Student: The target is a STAS domain-containing protein from Flavobacterium: MRTRVLTLKPLVMSLKITCNSEIYEINGNMGAQNINSVVNYFHSLINTHPKRIQILFEKDQEIDRICVRALYLLYKKAVSEHVVFQIFSKSKKIEKMFKDEKINHILRKVNL

The starting nanobody, numbered sequentially like the target, is: QVQLQESGGGLVQAGGSLRLSCAVSGSKFIILGMDWYRQAPGKQRELVASLSSNGRTKYADSVKGRFTITRDNAKNTVYLQMNSLKPEDTAVYYCHAEVMVLSRGPSIGDYWGQGTQVTVSS

This is the structural model for those sequences.
């Protein structure tokens, strides 16, 4: 495991990713306008073989169906690379979209 | 379904230049990375240039300073600008992409073009 790395990612379009204590907080809706940037960011990160990547979706965020599929593929890639990849959501809308795609098994409960 | 199509190969004199293009077509895909490989007669296919998902490039030592890989995201096209060509650059050049396909039954896969011949005469 890399020692803690704090990385700040500037706003890309309508979505902001910030890193705090190995948690990547997603602020903004994830959809067609930013899917390529988000996917390429995390795909590249997985290929550096960190021990763990944690993604947190904040309250009242939305995600479309295609983006849920992309996150699922990133999860599978991380597993194959022996990278722990955990997705947490404070957004009920996001939880519902994961459930609708039958991918909610990769969501972790947020401890608040 | 995702397909890759190379173009821009041909015959050129030593010292000349060519630009190869590789266009990715299909629906509901994200390109994760793109590479150029080449294969000379009787030799193994070798990596020439790579462009990773974060924009980082790598080049084979034999082409550094002469070849440049670039990408046009709007056209889903990668280019290989080949300058100062030498007879030893003669090969079939192949485009490769790692692509995330986001249709039902989503997957990540490796896709190859058919190749384009580059011949450099003395």
């Amino acid at each position: 495991m890399r020692t803690r790395v704090l990385t700040l990612k500037p706003l890309v379009m309508s979505l902001k990713i910030t890193c705090n204590s190995e948690i990547y907080e997603i602020n903004g809706n994830m959809g067609a306008q930013n899917i390529n940037s988000v996917v390429n960011y995390f795909h590249s990160l997985i290929n550096t073989h960190p021990k763990r990547i944690q993604i947190l979706f904040e309250k009242d965020q939305e995600i479309d169906r295609i983006c849920v599929r992309a996150l699922y593929l990133l999860y599978k890639k991380a597993v194959s690379e022996h990278v722990v990849f955990q997705i947490f959501s404070k957004s009920k809308k996001i939880e519902k979209m994961f459930k609708d795609e039958k991918i909610n098994h990769i969501l972790r409960k947020v401890n608040l | 379904q995702v397909q890759l199509q190379e173009s821009g190969g041909g015959l050129v004199q030593a010292g000349g230049s060519l630009r190869l293009s590789c266009a990715v077509s299909g629906s509901k895909f994200i390109i994760l990375g793109m590479d150029w490989y080449r294969q000379a007669p009787g030799k193994q296919r070798e990596l020439v240039a790579s462009l990773s998902s974060n924009g980082r490039t790598k080049y084979a030592d034999s082409v550094k300073g002469r070849f440049t890989i670039t990408r046009d995201n709007a056209k889903n096209t990668v280019y290989l600008q080949m300058n100062s060509l030498k007879p030893e650059d003669t090969a079939v050049y192949y485009c490769h992409a790692e692509v995330m396909v986001l249709s039902r039954g989503p997957s990540i896969g490796d896709y190859w073009g058919q190749g384009t011949q580059v011949t450099v005469s003395s």

Tutor: Every structure and outcome here is a model's prediction, unverified by experiment.

Student: Is the nanobody likely to gain or lose affinity with Asn54Asp, Leu102Asn, Ser103Glu and Arg104Lys?

Tutor: Likely to lose a great deal, with no reliable binding mode. In CDR3, Leu102 originally rests against target Ile66, Arg69 and Ala70, a largely greasy patch that probably suits polar asparagine poorly. CDR2's Asn54, which hydrogen-bonds to target Ser44, also changes, so blame is uncertain.

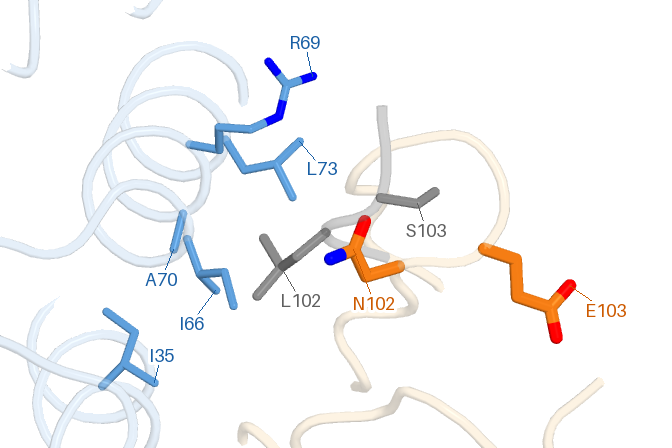
Leu102Asn and Ser103Glu near target Ile66, Arg69 and Ala70, with old side chains gray, new ones orange and target residues blue. In every panel, a dashed line is a polar contact in that particular model; some don't hold up in repeat predictions, and the text doesn't count them.

Student: What do Ile31Tyr and Ser103Gln do to affinity?

Tutor: They lower predicted affinity sharply. CDR1's Ile31 only grazes target Asn40, and Ser103 target Arg69, yet the candidate cannot be placed confidently. Such light contacts don't explain the loss.

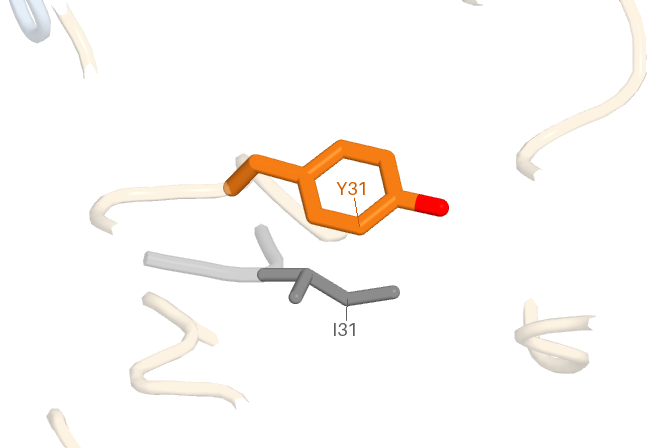
Ile31Tyr, with no target residue near enough to draw.

Student: Are Arg56Asn and Arg104Val harmful or helpful?

Tutor: Helpful, the model says, and this becomes the incumbent. Position 56 has no lasting contact either way, and position 104 stops brushing target Arg69. Removing positive charge may ease repulsion, but the contacts offer little explanation.

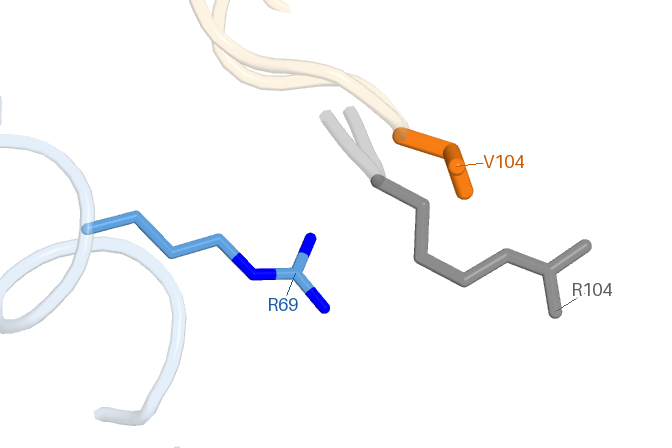
Arg104Val beside target Arg69.

Student: What's the verdict on Lys28Ile with Ser52Asn?

Tutor: Unfavourable, with much weaker predicted binding. The incumbent's Lys28 lies against target Ile66, while its Ser52 has no stable contact. Without a dependable new structure, the cause is unclear.

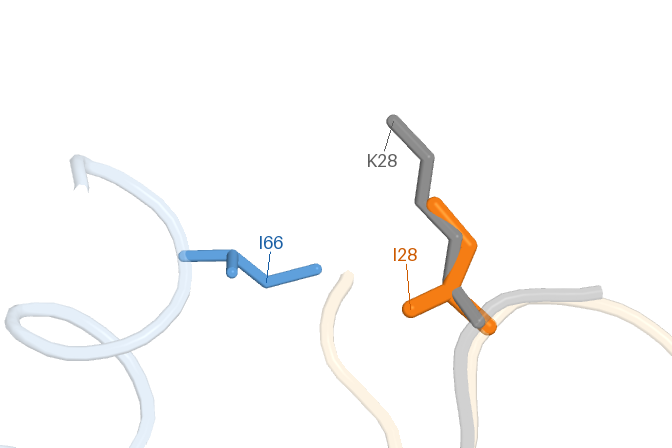
Lys28Ile near target Ile66, overlaid on the incumbent's pose.

Student: Which direction does binding move with Lys28Ile, Asn54Pro, Gly55Asp and Gly105Pro?

Tutor: Upward in the prediction, so all four are kept. Ile28 still meets target Ile66, plausibly a better hydrophobic match. Pro54, Asp55 and Pro105 make no persistent contact, and hydrogen bonds from binder Asn54 to target Ser44 and binder Glu98 to target His43 disappear. The prolines may stiffen their loops. Since Lys28Ile is tolerated here, Ser52Asn becomes the previous candidate's likelier problem.

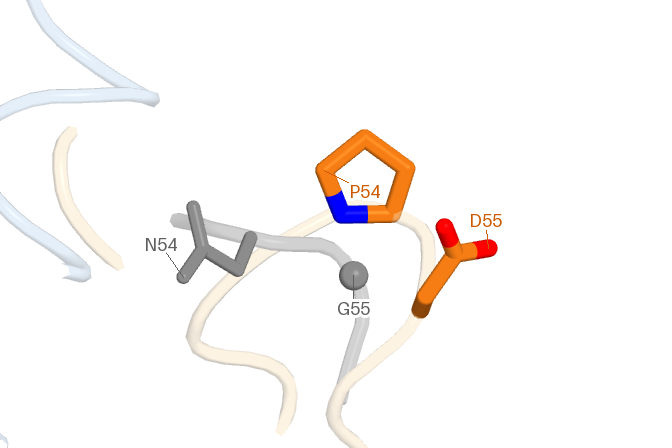
Asn54Pro and Gly55Asp, with the old binder overlaid on the new pose and no target residue near enough to draw.

Student: Is Leu32Ala with Pro106Ala likely to gain or lose affinity?

Tutor: Likely to lose heavily, leaving no trustworthy pose. The incumbent's Leu32 leans on target His43, and its Pro106 on target Arg69 and Leu73. Alanine probably covers too little of these surfaces.

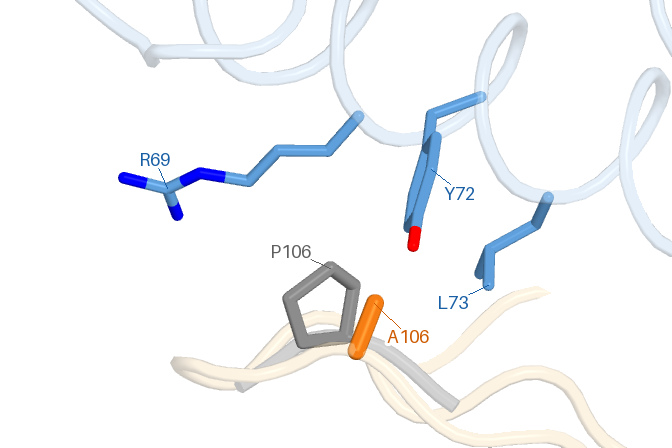
Pro106Ala near target Arg69, Tyr72 and Leu73, overlaid on the incumbent's pose.

Student: What do Ile28Arg, Leu32Lys, Glu98Asn and Val104Ala do to affinity?

Tutor: They lower it greatly in the model, which finds no convincing complex. Positive charges replace the hydrophobic partners of target Ile66 and His43, and neutral asparagine cannot keep Glu98's salt bridge to target Lys77. Any of these could hurt.

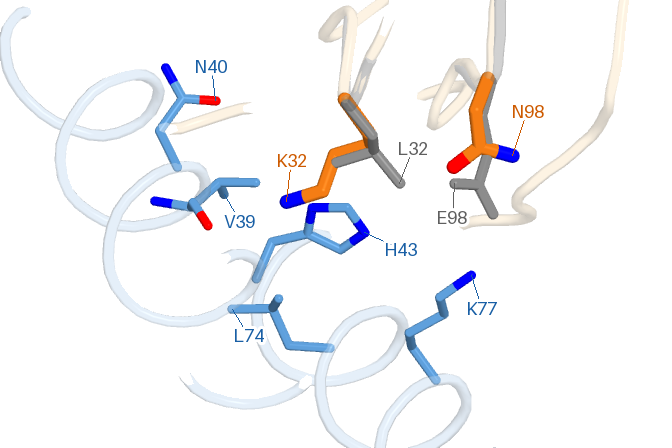
Leu32Lys and Glu98Asn near target His43 and Lys77, overlaid on the incumbent's pose.

Student: Are Leu32Val and Leu102Ala harmful or helpful?

Tutor: Predicted to be very harmful, with the binder's placement uncertain. Both side chains stay hydrophobic but shorten, suggesting that reach matters, toward target His43, the Ile66 patch or both.

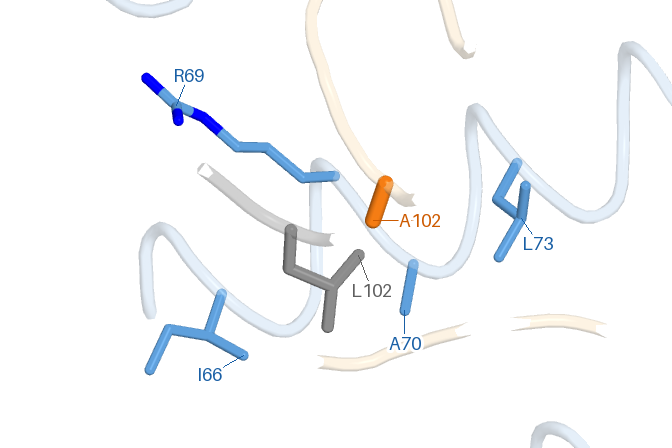
Leu102Ala among target Ile66, Arg69, Ala70 and Leu73.

Student: What's the verdict on Leu102Tyr with Ile108Trp?

Tutor: Strongly unfavourable for modelled binding, and no clear pose emerges. The incumbent's Leu102 and Ile108 sit against a target helix, the latter at Leu73. Large aromatic rings may crowd that fit.

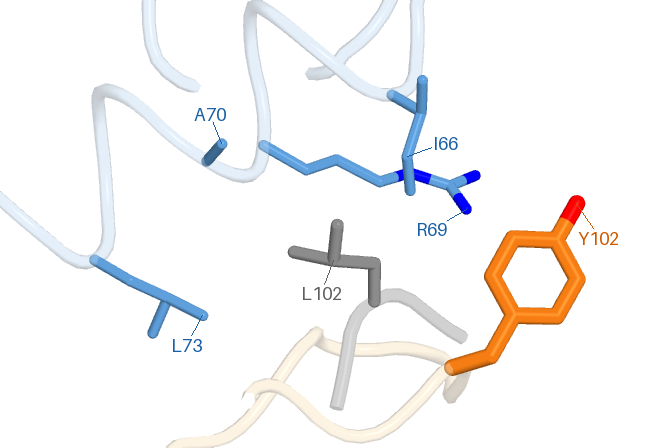
Leu102Tyr beside target Ile66, Arg69, Ala70 and Leu73.

Student: Which way does binding move with Ile31Val, Val101Tyr, Ser107Ile and Ile108Gly?

Tutor: Far downward, as computed, with no reliable arrangement. The first three positions only skim the target, whereas Ile108 presses on target Leu73. Glycine removes that side chain and may loosen CDR3, making it a plausible suspect.

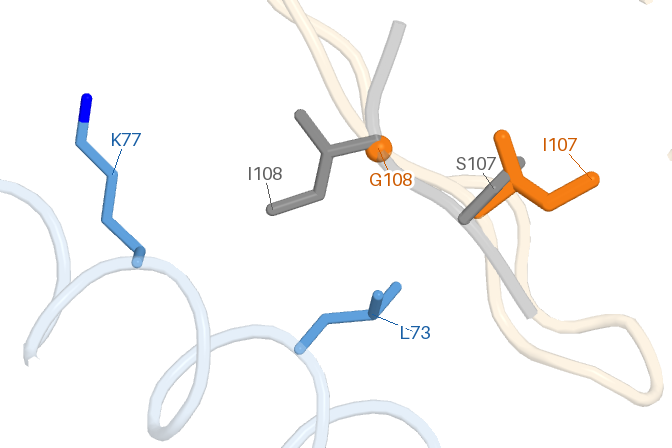
Ile108Gly and Ser107Ile near target Leu73 and Lys77.

Student: Should Ile30Val with Leu102Phe gain or lose affinity?

Tutor: It is expected to lose affinity. Val30 retains target Ile35, Asn36 and Val39. Phe102 keeps leucine's contacts and adds target Ile35 and Leu73, but binder Met100 loses target Ala70. The ring may displace its neighbour, so touching more need not mean fitting better.

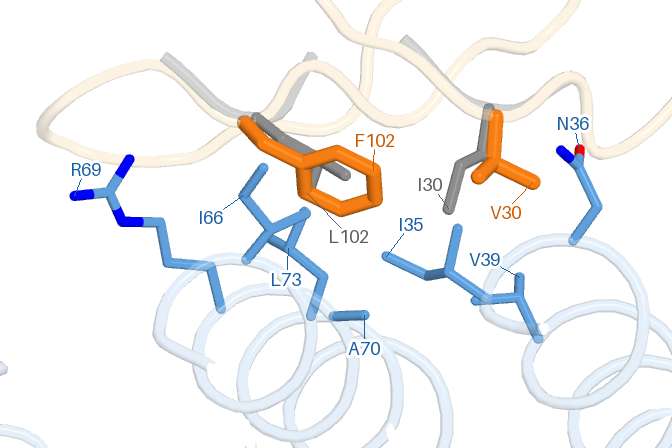
Leu102Phe and Ile30Val near target Ile35, Val39, Ala70 and Leu73.

Student: What do Ile30Leu and Pro106Ile do to affinity?

Tutor: They lower the predicted affinity. Position 30 leaves target Ile35, Asn36 and Val39 for Arg69 and Tyr72. Position 106 keeps target Leu73, trades Arg69 for Ala70 and gains a backbone hydrogen bond to target Asn36. This exchange suggests the nanobody has turned into a less favourable orientation.

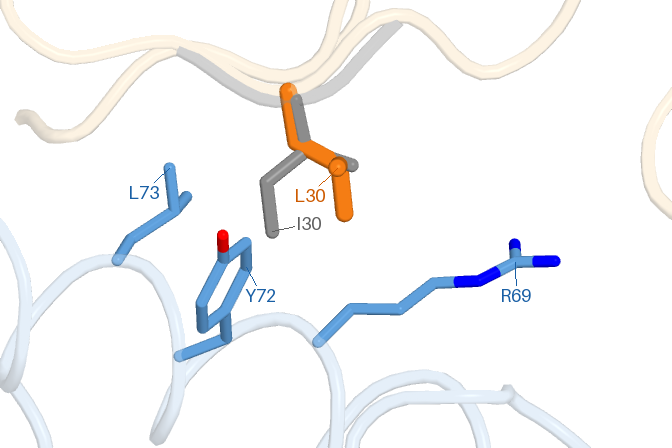
Ile30Leu near target Arg69, Tyr72 and Leu73, with the old binder overlaid on the new pose.

Student: Are Val101Ile, Val104Arg, Pro105Arg and Ser107Val harmful or helpful?

Tutor: Helpful by prediction, giving a new incumbent. These positions still touch the target lightly or not at all. Elsewhere, binder Ser53 gains contact with target Asn40 and a backbone hydrogen bond to Ser44, while binder Ser103 gains one to target Arg69. The benefit may come through loop shape. Arg104's return also weakens the earlier repulsion idea.

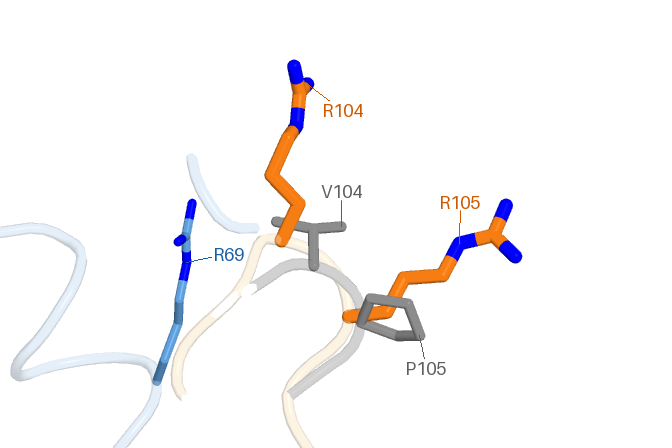
Val104Arg and Pro105Arg beside target Arg69.

Student: What's the verdict on Leu32Gly, Leu102Phe, Ser103Ile and Pro106Thr?

Tutor: Unfavourable, with far weaker predicted binding and no settled pose. Glycine removes the side chain facing target His43, and threonine replaces the proline lying against target Arg69, Tyr72 and Leu73. The other changes might disturb backbone hydrogen bonds to that arginine.

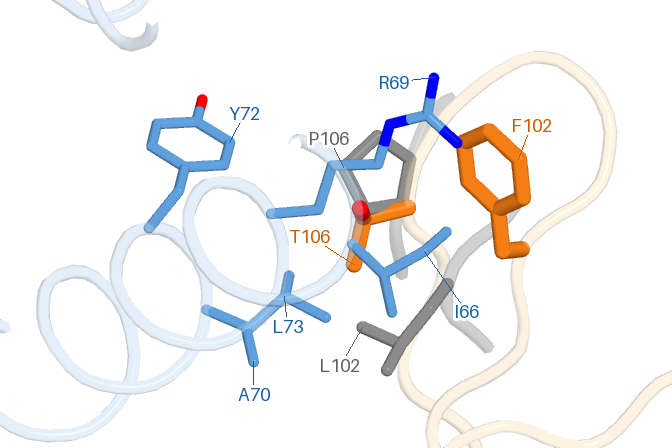
Leu102Phe and Pro106Thr near target Ile66, Arg69 and Tyr72, overlaid on the incumbent's pose.

Student: Where does binding move with Ile28Asp, Leu32Gly, Glu98Asp and Arg104Ser?

Tutor: Steeply downward in the model, which cannot place this candidate securely. Asp28 would put charge against hydrophobic target Ile66, target His43 again loses its leucine, and the shorter Asp98 may not reach target Lys77.

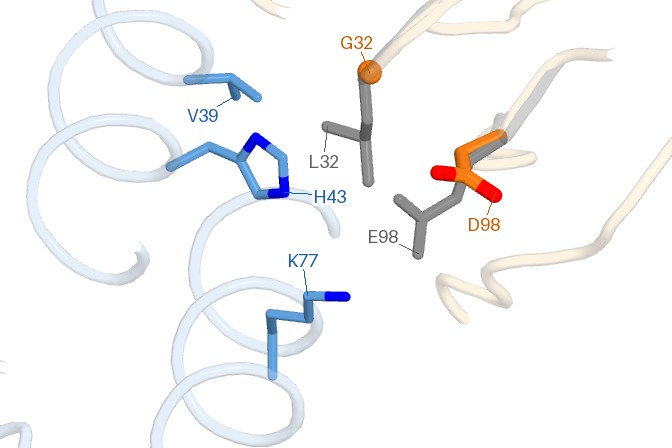
Glu98Asp and Leu32Gly near target Val39, His43 and Lys77, overlaid on the incumbent's pose.

Student: Are Ile30Tyr, Leu32His, Leu102His and Pro106Glu likely to add or cost affinity?

Tutor: Likely to cost a lot, and no credible pose remains. Nonpolar residues facing target Val39, His43, Ile66 and Leu73 all become bulkier or more polar, probably spoiling both shape and hydrophobic burial.

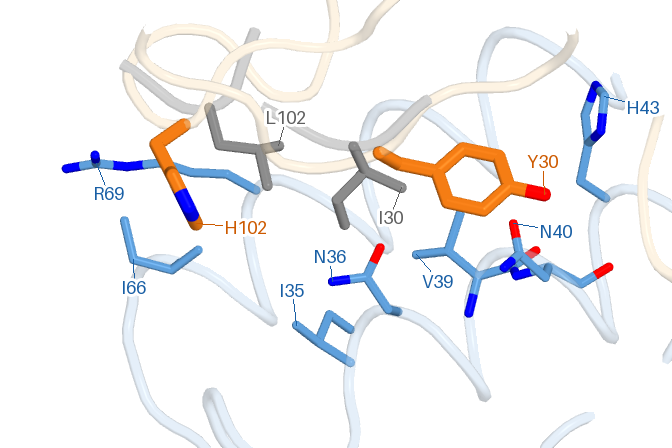
Leu102His and Ile30Tyr near target Ile35, Val39 and Ile66, overlaid on the incumbent's pose.

Student: What do Pro54Asn, Ile101Thr, Arg104Gly and Val107Ser do to affinity?

Tutor: They lower the computed affinity. Asn54 meets target Ser44, as the incumbent's proline now does. However, binder Ser53 loses its hydrogen bonds to target Asn40 and Ser44, and binder Leu102 its backbone bond to target Arg69. New bonds from binder Ser53 and Glu98 to target His43 apparently don't compensate.

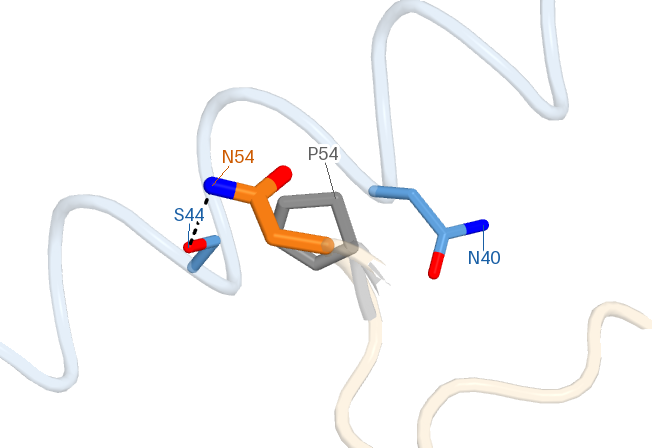
Pro54Asn near target Asn40 and Ser44.

Student: Which design comes out best?

Tutor: The incumbent, predicted to bind far better than the start, carries Lys28Ile, Asn54Pro, Gly55Asp, Arg56Asn, Val101Ile, Gly105Arg and Ser107Val: QVQLQESGGGLVQAGGSLRLSCAVSGSIFIILGMDWYRQAPGKQRELVASLSSPDNTKYADSVKGRFTITRDNAKNTVYLQMNSLKPEDTAVYYCHAEVMILSRRPVIGDYWGQGTQVTVSS

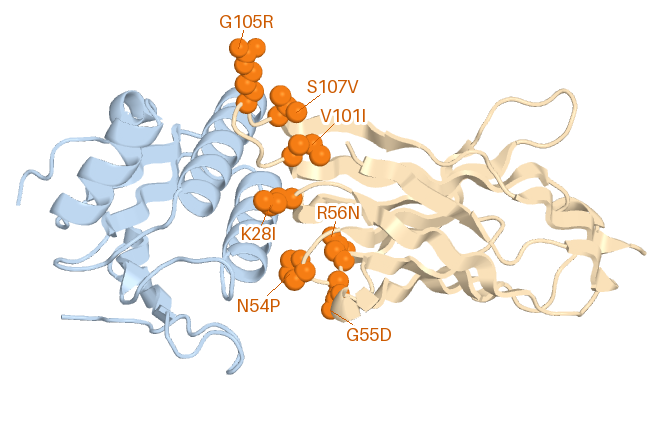
The final complex, with the target pale blue, the binder pale orange and side chains differing from the start as orange spheres.

Student: What does this target want from a binder?

Tutor: The predictions favour a preserved nonpolar core against the target's helices. That means binder Ile30 on target Ile35, Asn36 and Val39; Leu32 on target His43; Met100 among target Val39, Ala70, Leu73 and Leu74; Leu102 on target Ile66, Arg69 and Ala70; and Pro106 and Ile108 on target Leu73.

Around it, they favour binder Ile28 beside target Ile66, Glu98 paired with target Lys77, Ser53 hydrogen-bonded to target Asn40 and Ser44, and backbone bonds from positions 102 and 103 to target Arg69.

Avoid shrinking the core residues or making them aromatic or charged. Every candidate that alters the core fares worse, even with conservative changes, although changes always come in groups and individual blame remains an inference. The predicted gains come from surrounding loop positions, though not every change there is tolerated.